Minibinder variants against a Tlde1 domain-containing protein

This site on a Tlde1 domain-containing protein offers a binder few large hydrophobic side chains. Its strands and loops are rich in threonine, serine, asparagine and charged residues, all comfortable in water, so a partner has to make up for the water it displaces.

Target sequence: MDQEWTYEQSTGKLYDSSNKHVATGYSGNGTHINKADSQGVKSKGPLPRGTYTMNEPRKSDKTGAYAMDLTPSPENNMEGRDSFQIHGDNSKGDKSASEGCIILSRDIREKMWTSNIHKLKVVDKVSQAKSAEQ

Starting minibinder, 69 residues: DALLARQAEAQHAGMIRSYRRLRARGDGPGDPDAFRRSLENFAAFFPERLRAAARERYMGRAERLVRNQ

The two are predicted to dock like this:
């Protein structure tokens, strides 16, 4: 049985494998933040819906410490977009760090990796996905 | 299956573009082992009956890119 984290595009909410809301981040830039319908807008829309595997945290010169690259399932529609991660925010605090990556705090990224649950599902709204999982 | 094949080719091309971008910049880790691991994770998403073919197809091309870098 595969366990997974769930990220909700429309709200930025992250749910753990027990379906509990554990954090809120963001994905996308400007007016496209939290806009599920914008996932096809390159460099602006949130991370596309689908399933991903988190890769081992690394230091990235561009995106900082404890960045986790995301490998998309071949079944995902990535809208021609690529190069996705979960990484930390910038120092500006104005939600400008993402061009489609998921932004979450260091503590949450560490929790995700050390949990050994490395699958991530991205959906529009969690209540739809949670209802389907009954 | 034709939709899966088309999406898989697009995803693979995106992974190659990302790796090349990191290597060309020289300011991030264009780590061959990390790239190989991502491709293994990609192949693992395929149905069991197709995994060996997916590994051969998508890792073989990428292995030449890594070796020639």

In the starting design, helix 1 lies along the target loop from P74 to S83, helix 2 crosses the strands bearing target T53 and T71, and the connecting loop approaches target R58, D61 and K62. All structures and changes in binding described here are computed predictions, not laboratory measurements. Each step edits the binder and is compared with the template, meaning the best design so far.

Step 1. S18→L/N41→T gives a predicted loss. In the template, S18 on helix 1 hydrogen-bonds to target S83, while N41 on helix 2 rests against target T53 and T71 and hydrogen-bonds to N55. Leucine has no hydroxyl to offer, and threonine holds its polar group closer to the backbone than asparagine does. Either could break a hydrogen bond, but the variant cannot be placed reliably on the target, so this is inference. The starting design remains the template.

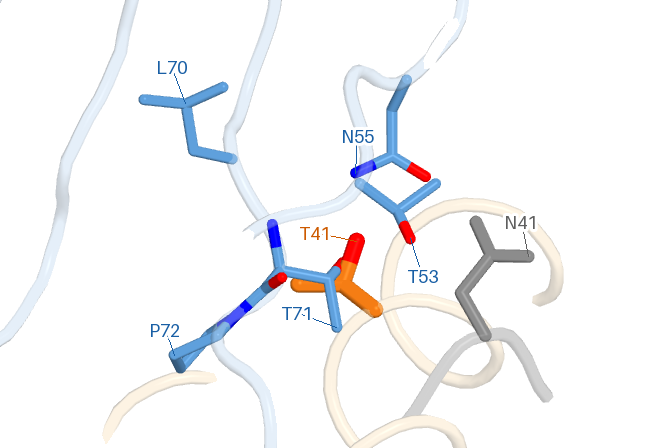
N41→T overlaid on the template's pose near target T53, N55 and T71, with the old side chain gray, the new one orange and target residues blue. Here and below, any dashes link polar atoms that lie close in one sampled model; the discussion ignores those that don't recur across predictions.

Step 2. A8→N/F45→T is disfavored by the calculation and is dropped. Binder A8, on helix 1, only grazes target P74, whereas F45 on helix 2 lies across target T51 to T53, P72 to P74 and K119. Putting a polar, β-branched residue there may suit neither the patch nor the helix, and asparagine at position 8 may crowd the proline. With the variant's placement uncertain, neither explanation can be preferred.

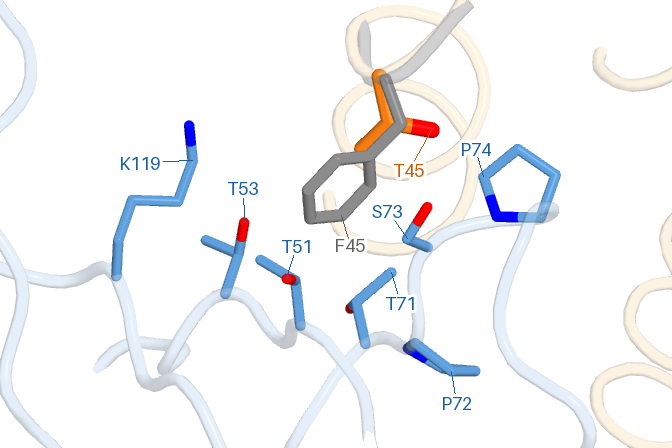
F45→T superimposed on the template's pose, beside target T51, T53, P72, P74 and K119.

Step 3. R37→A/N41→Y also comes out as a predicted loss. Binder R37, on helix 2, makes only glancing contact with target N55 and E56, while N41 sits directly on the strands. Tyrosine may be too large for the amide's space, though the loss of a positive charge near E56 could contribute. No dependable binding mode emerges, and the template stands.

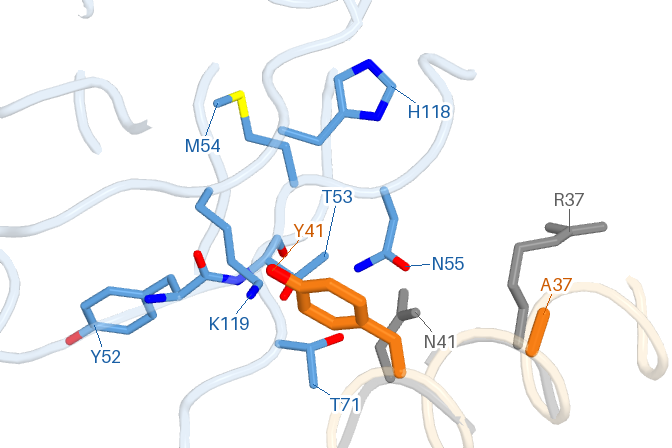
R37→A/N41→Y laid over the template's pose, with target T53, N55, T71 and K119.

Step 4. L4→N/R25→M leaves predicted binding about the same. On helix 1, L4 leans on target P74 and E75, and the asparagine merely brushes P74. Methionine at position 25 removes a positive charge from beside target K62 but finds no lasting contact. Elsewhere, binder Q7 settles against target N77 and binder D27 pairs with target R58. Small gains and losses may cancel, and neither edit is kept.

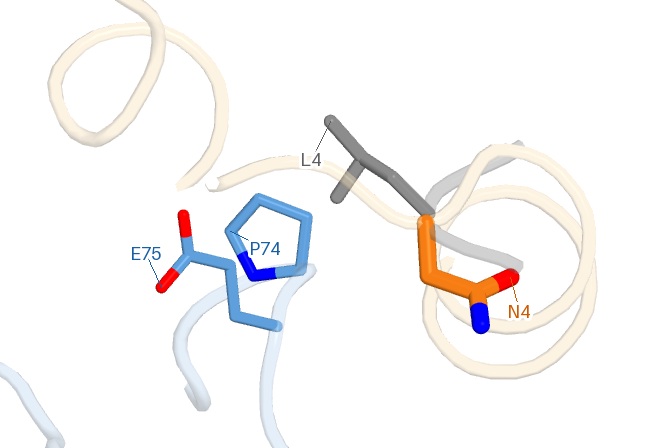
L4→N next to target P74 and E75.

Step 5. The calculation disfavors F45→R/F46→N. Both phenylalanines touch target P74 in the template, F45 from helix 2 and F46 from the loop just after it. Aromatic faces pack well against proline, and a charged and a polar side chain would probably cost more to bury there. The variant has no trustworthy pose to confirm this and is set aside.

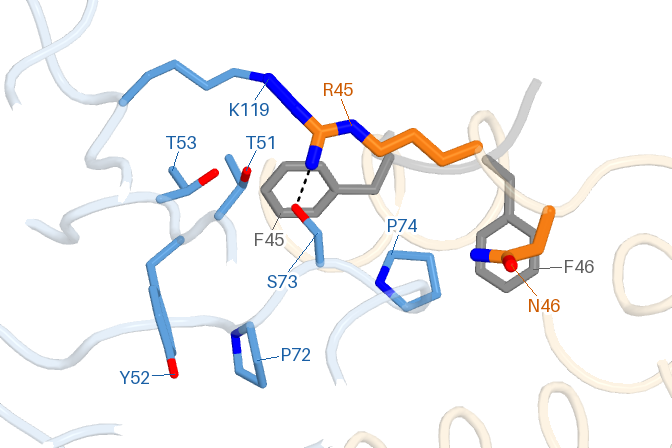
F45→R/F46→N with target T51 to T53, P72 to P74 and K119.

Step 6. R21→T/P29→N is neutral in the calculation, so the template is unchanged. Helix 1 gives up R21's salt bridge to target D82 and its hydrogen bond to S83, and the connecting loop gives up P29's packing against target R58. Neither replacement holds a steady contact. A new salt bridge between binder R37 and target E56 may compensate, or the lost contacts may be worth little.

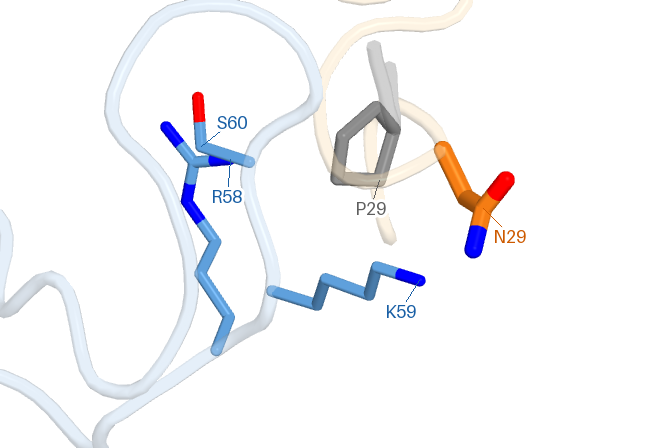
P29→N beside target R58, K59 and S60.

Step 7. D27→G/F42→I brings a predicted loss and is not retained. Glycine removes a loop carboxylate from near target D61, which should ease repulsion but may loosen the loop. On helix 2, isoleucine replaces a ring that rests on target P74 with a shorter, branched side chain. Poorer packing is plausible, but the variant's position is unresolved and the two effects cannot be separated.

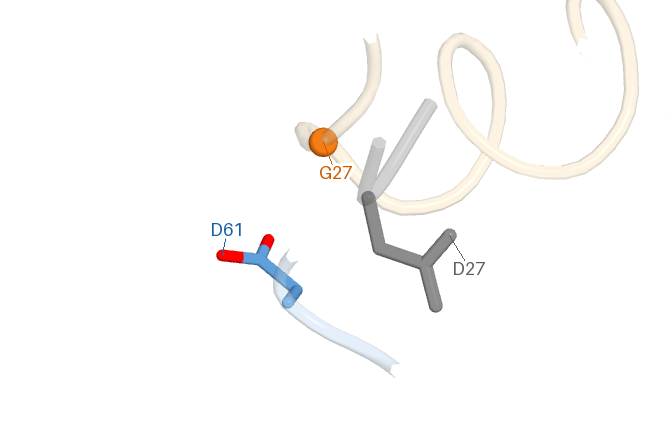
D27→G near target D61.

Step 8. For D27→E/N41→T, the result is a predicted loss. Glutamate preserves the negative charge that the template holds near target D61, while threonine removes the amide that bonds to target N55. Here too the complex is not modelled with confidence. N41→T is shared with step 1, which casts suspicion on it without isolating it, and both edits are discarded.

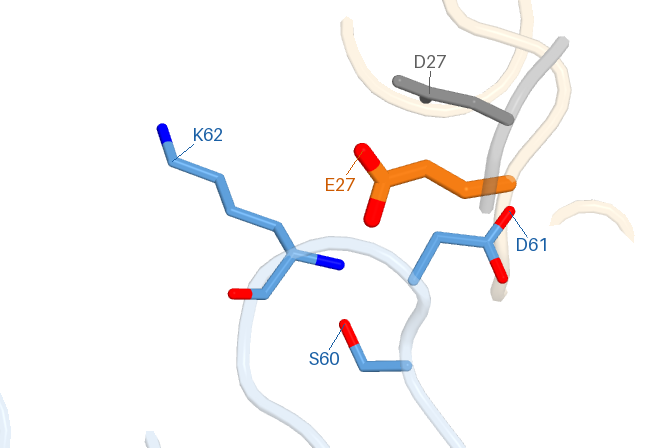
D27→E placed on the template's pose, with target S60, D61 and K62.

Step 9. Q11→K/F45→N is disfavored, and the starting design continues as template. Binder Q11, on helix 1, lies against target P74 and M78 and hydrogen-bonds to the backbone of N76. Lysine would bring a charge into that loop, and asparagine would put an amide on the broad patch covered by binder F45. Either might be poorly accommodated, but the calculation yields no reliable arrangement to inspect.

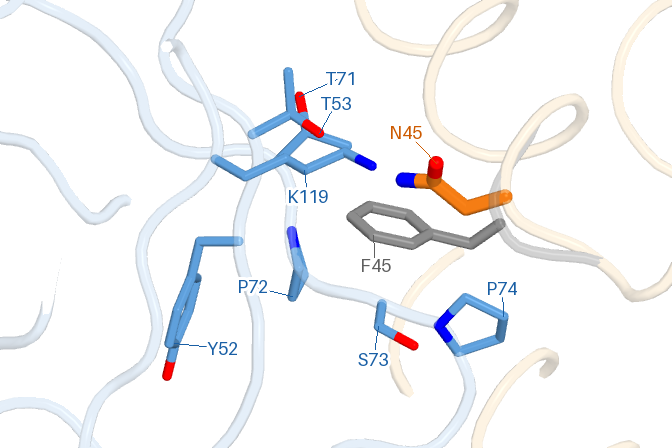
F45→N overlaid on the template's pose, among target Y52, T53, P72, P74 and K119.

Step 10. Q7→R/S38→Q gives a predicted gain and becomes the template. Both original residues only skim the target. From helix 1, R7 now extends along target E75, N76 and N77 and hydrogen-bonds to the E75 backbone. From helix 2, Q38 meets target N55 and hydrogen-bonds to D69, and the neighboring binder R37 forms a salt bridge with target E56. Longer side chains appear to bring polar groups within reach of partners, although each edit's share is unknown.

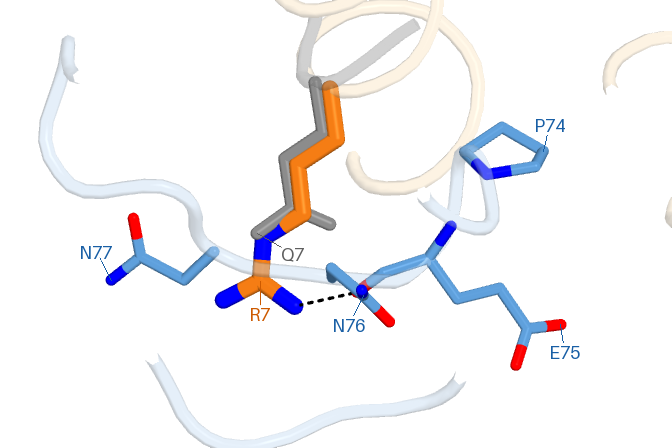
Q7→R alongside target P74, E75, N76 and N77.

Step 11. L4→F/N41→H makes no appreciable difference to the prediction and is not carried forward. F4 covers target P74 and E75 as leucine does, and binder A8 gains packing against P74. H41 reproduces asparagine's contacts with target T53 and T71, including the hydrogen bond to N55. Histidine can place a nitrogen at about the same reach as asparagine, which may be why it is tolerated.

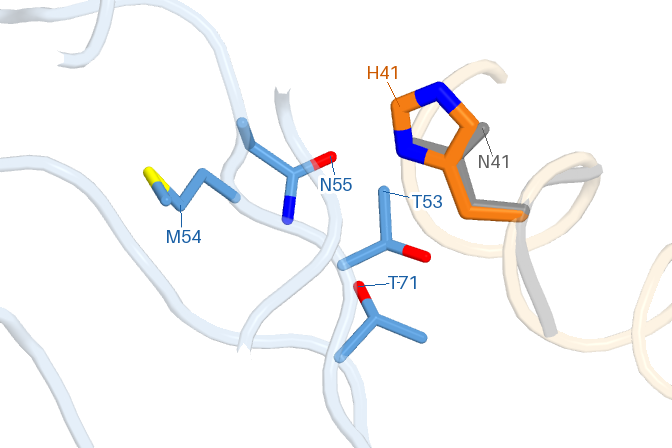
N41→H with target T53, M54, N55 and T71.

Step 12. G28→D/N41→S produces a large predicted loss, and the template holds. Binder G28 sits in the loop at the edge of target R58, where aspartate would restrict the backbone and add a charge beside binder D27. Serine may be too short to span target T53, T71 and N55 as asparagine and histidine do. Both readings are tentative because the variant finds no convincing pose.

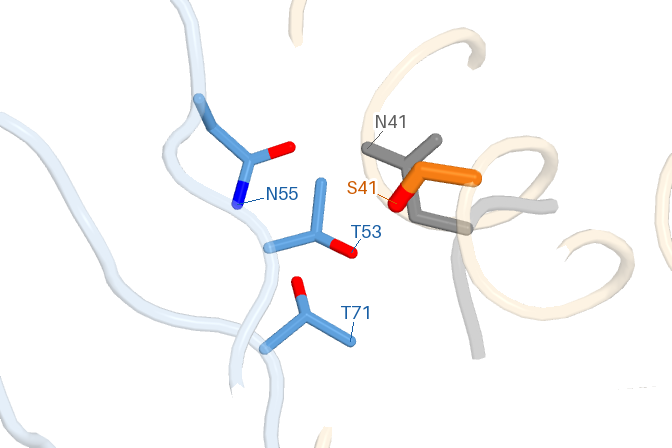
N41→S facing target T53, N55 and T71.

Step 13. Q11→N/A34→Y is strongly favored by the calculation, and both edits enter the template. The shorter amide of N11 hydrogen-bonds to the target backbone at S73 and P74 as well as N76, while staying against M78. On helix 2, where alanine makes no stable contact, Y34 spreads over target N55, E56, R58 and D69 and hydrogen-bonds to the E56 backbone. Binder A8 also gains packing and a backbone-to-backbone hydrogen bond with target P74, and binder M15 reaches target T71. A closer fit of helix 1 and the new aromatic cover may both contribute.

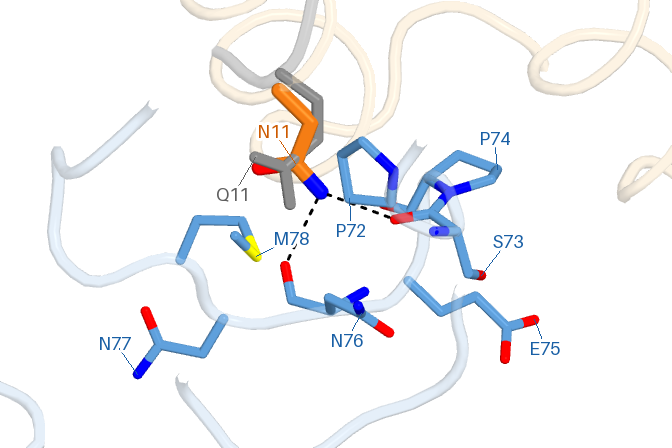
Q11→N beside the target stretch from P72 to M78.

Step 14. A large predicted loss follows from R17→K/F42→D, which is dropped. In the template, R17 on helix 1 forms a salt bridge with target D82, and F42 lies on target T71 and P74. Lysine keeps the charge, whereas aspartate trades a nonpolar ring for a carboxylate that is costly to bury. That makes F42→D the likelier cause on chemical grounds, though there is no reliable structure to check.

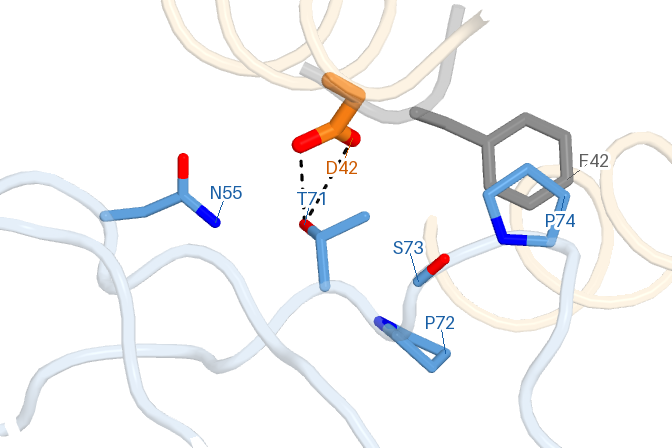
F42→D near target N55 and T71 to P74.

Step 15. The calculation favors G28→P/P29→G, making it the template. Moving the proline one place earlier gives up its packing against target R58, and both new residues touch the target only lightly. Binder D27 gains a salt bridge to R58, while losing its backbone hydrogen bond to that residue and its contacts with target S60. A changed loop shape may favor the charge pair, but the contacts alone do not clearly explain the gain.

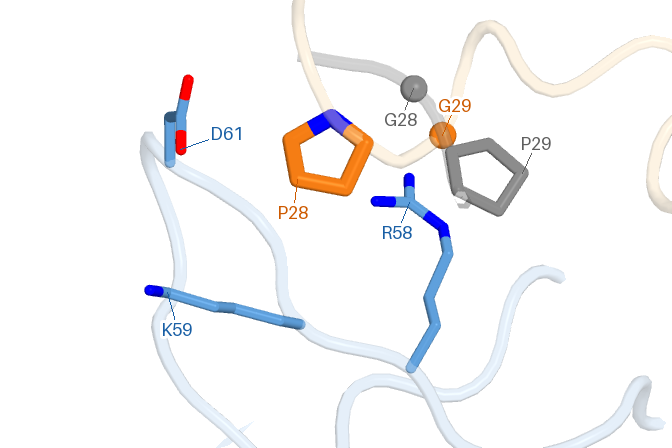
G28→P/P29→G with target R58, K59 and D61.

Step 16. L3→E/F45→G leaves the prediction essentially level and is not adopted. Position 3, on helix 1, has no lasting target contact before or after. Glycine surrenders F45's broad packing and only brushes target P74 and E75. Binder F42 loses target T71, while binder R7 gains packing on target E75 and binder N11 a hydrogen bond to the P74 backbone. These shifts do not readily account for so mild a result. The ring is apparently dispensable in this template, so the losses in steps 2, 5 and 9 may reflect the polar replacements, the accompanying edits or the earlier template's sparser interface.

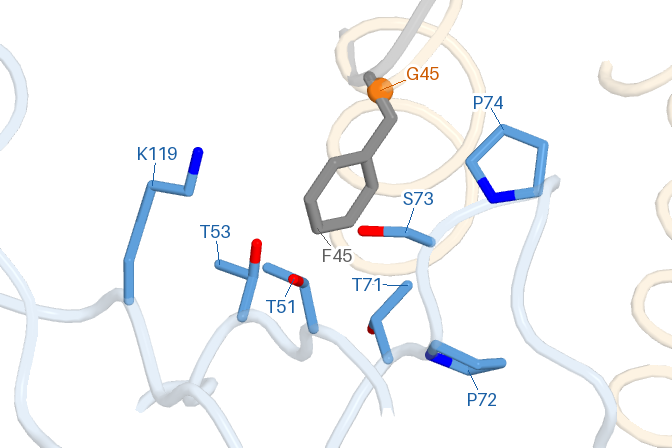
F45→G among target T51, T53, T71 to P74 and K119.

Step 17. With R21→N/Y34→F, predicted binding is about unchanged, and the template stays. F34 keeps the packing on target N55, E56, R58 and D69 without the hydrogen bond, suggesting that the ring matters more than the hydroxyl. N21 loses the links to target D82 and S83, as threonine does in step 6. Binder Q38 also comes away from target N55, and binder R25 is no longer close to target K62.

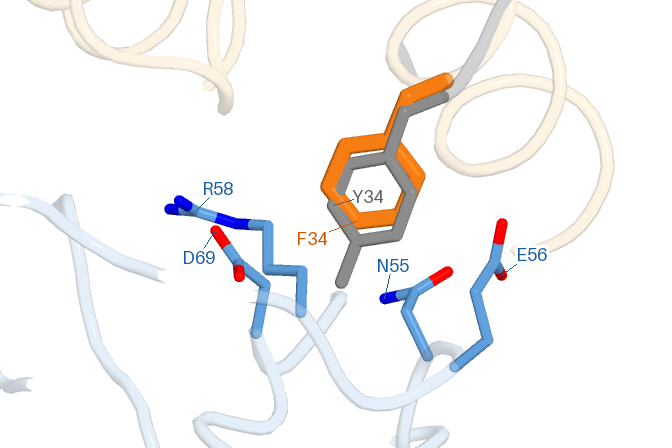
Y34→F against target N55, E56, R58 and D69.

Step 18. R17→V/F42→I is strongly disfavored and is left behind. Valine cannot maintain the salt bridge to target D82, and isoleucine scarcely reaches target T71 and P74. New contacts from binder N11 to target P72 and from the Q38 backbone to target T71 do not make up the difference. Every variant that replaces binder F42 fares worse, which suggests that its ring matters, but the lost salt bridge may share the cost here.

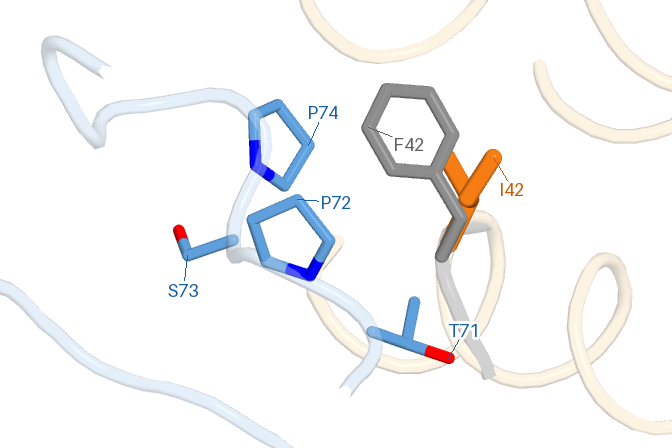
F42→I beside target T71, P72, S73 and P74.

The best design overall is the template from step 15, which carries Q7→R/Q11→N/G28→P/P29→G/A34→Y/S38→Q. It shows a large predicted gain over the start, and its interface is modelled with confidence.

Final sequence: DALLARRAEANHAGMIRSYRRLRARGDPGGDPDYFRRQLENFAAFFPERLRAAARERYMGRAERLVRNQ

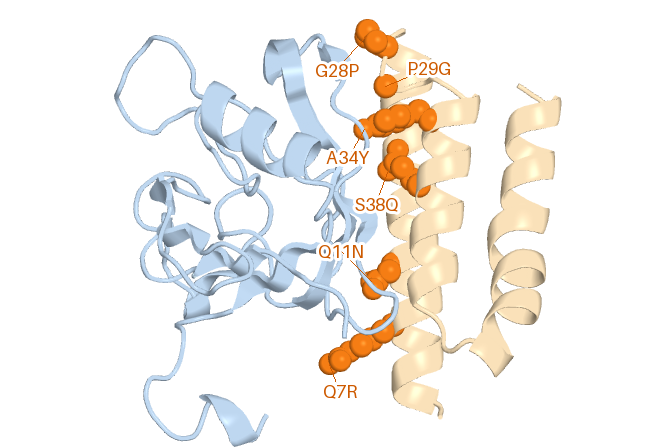
The final complex, with the target pale blue, the binder pale orange and side chains that differ from the start as orange spheres.

The predictions favor a binder that combines hydrogen bonds to the target's loop backbone with aromatic cover over its strands, although paired edits make each assignment provisional. On helix 1, that means a long donor such as arginine at position 7 and a short amide at 11, facing target S73 to M78. On helix 2, it means an aromatic ring at 34, glutamine at 38 near target N55, asparagine or histidine at 41, and phenylalanine at 42 over target T71 and P74. Proline at 28 followed by glycine is favored in the connecting loop, and binder R17 is worth retaining opposite target D82.

Binder positions 4, 21 and 25 appear more forgiving, and F45 can give way to glycine in the final template despite its extensive contacts. The calculation disfavors variants with threonine, serine or tyrosine at 41, with isoleucine or aspartate at 42 and, at least in the starting design, with polar or charged side chains at 45.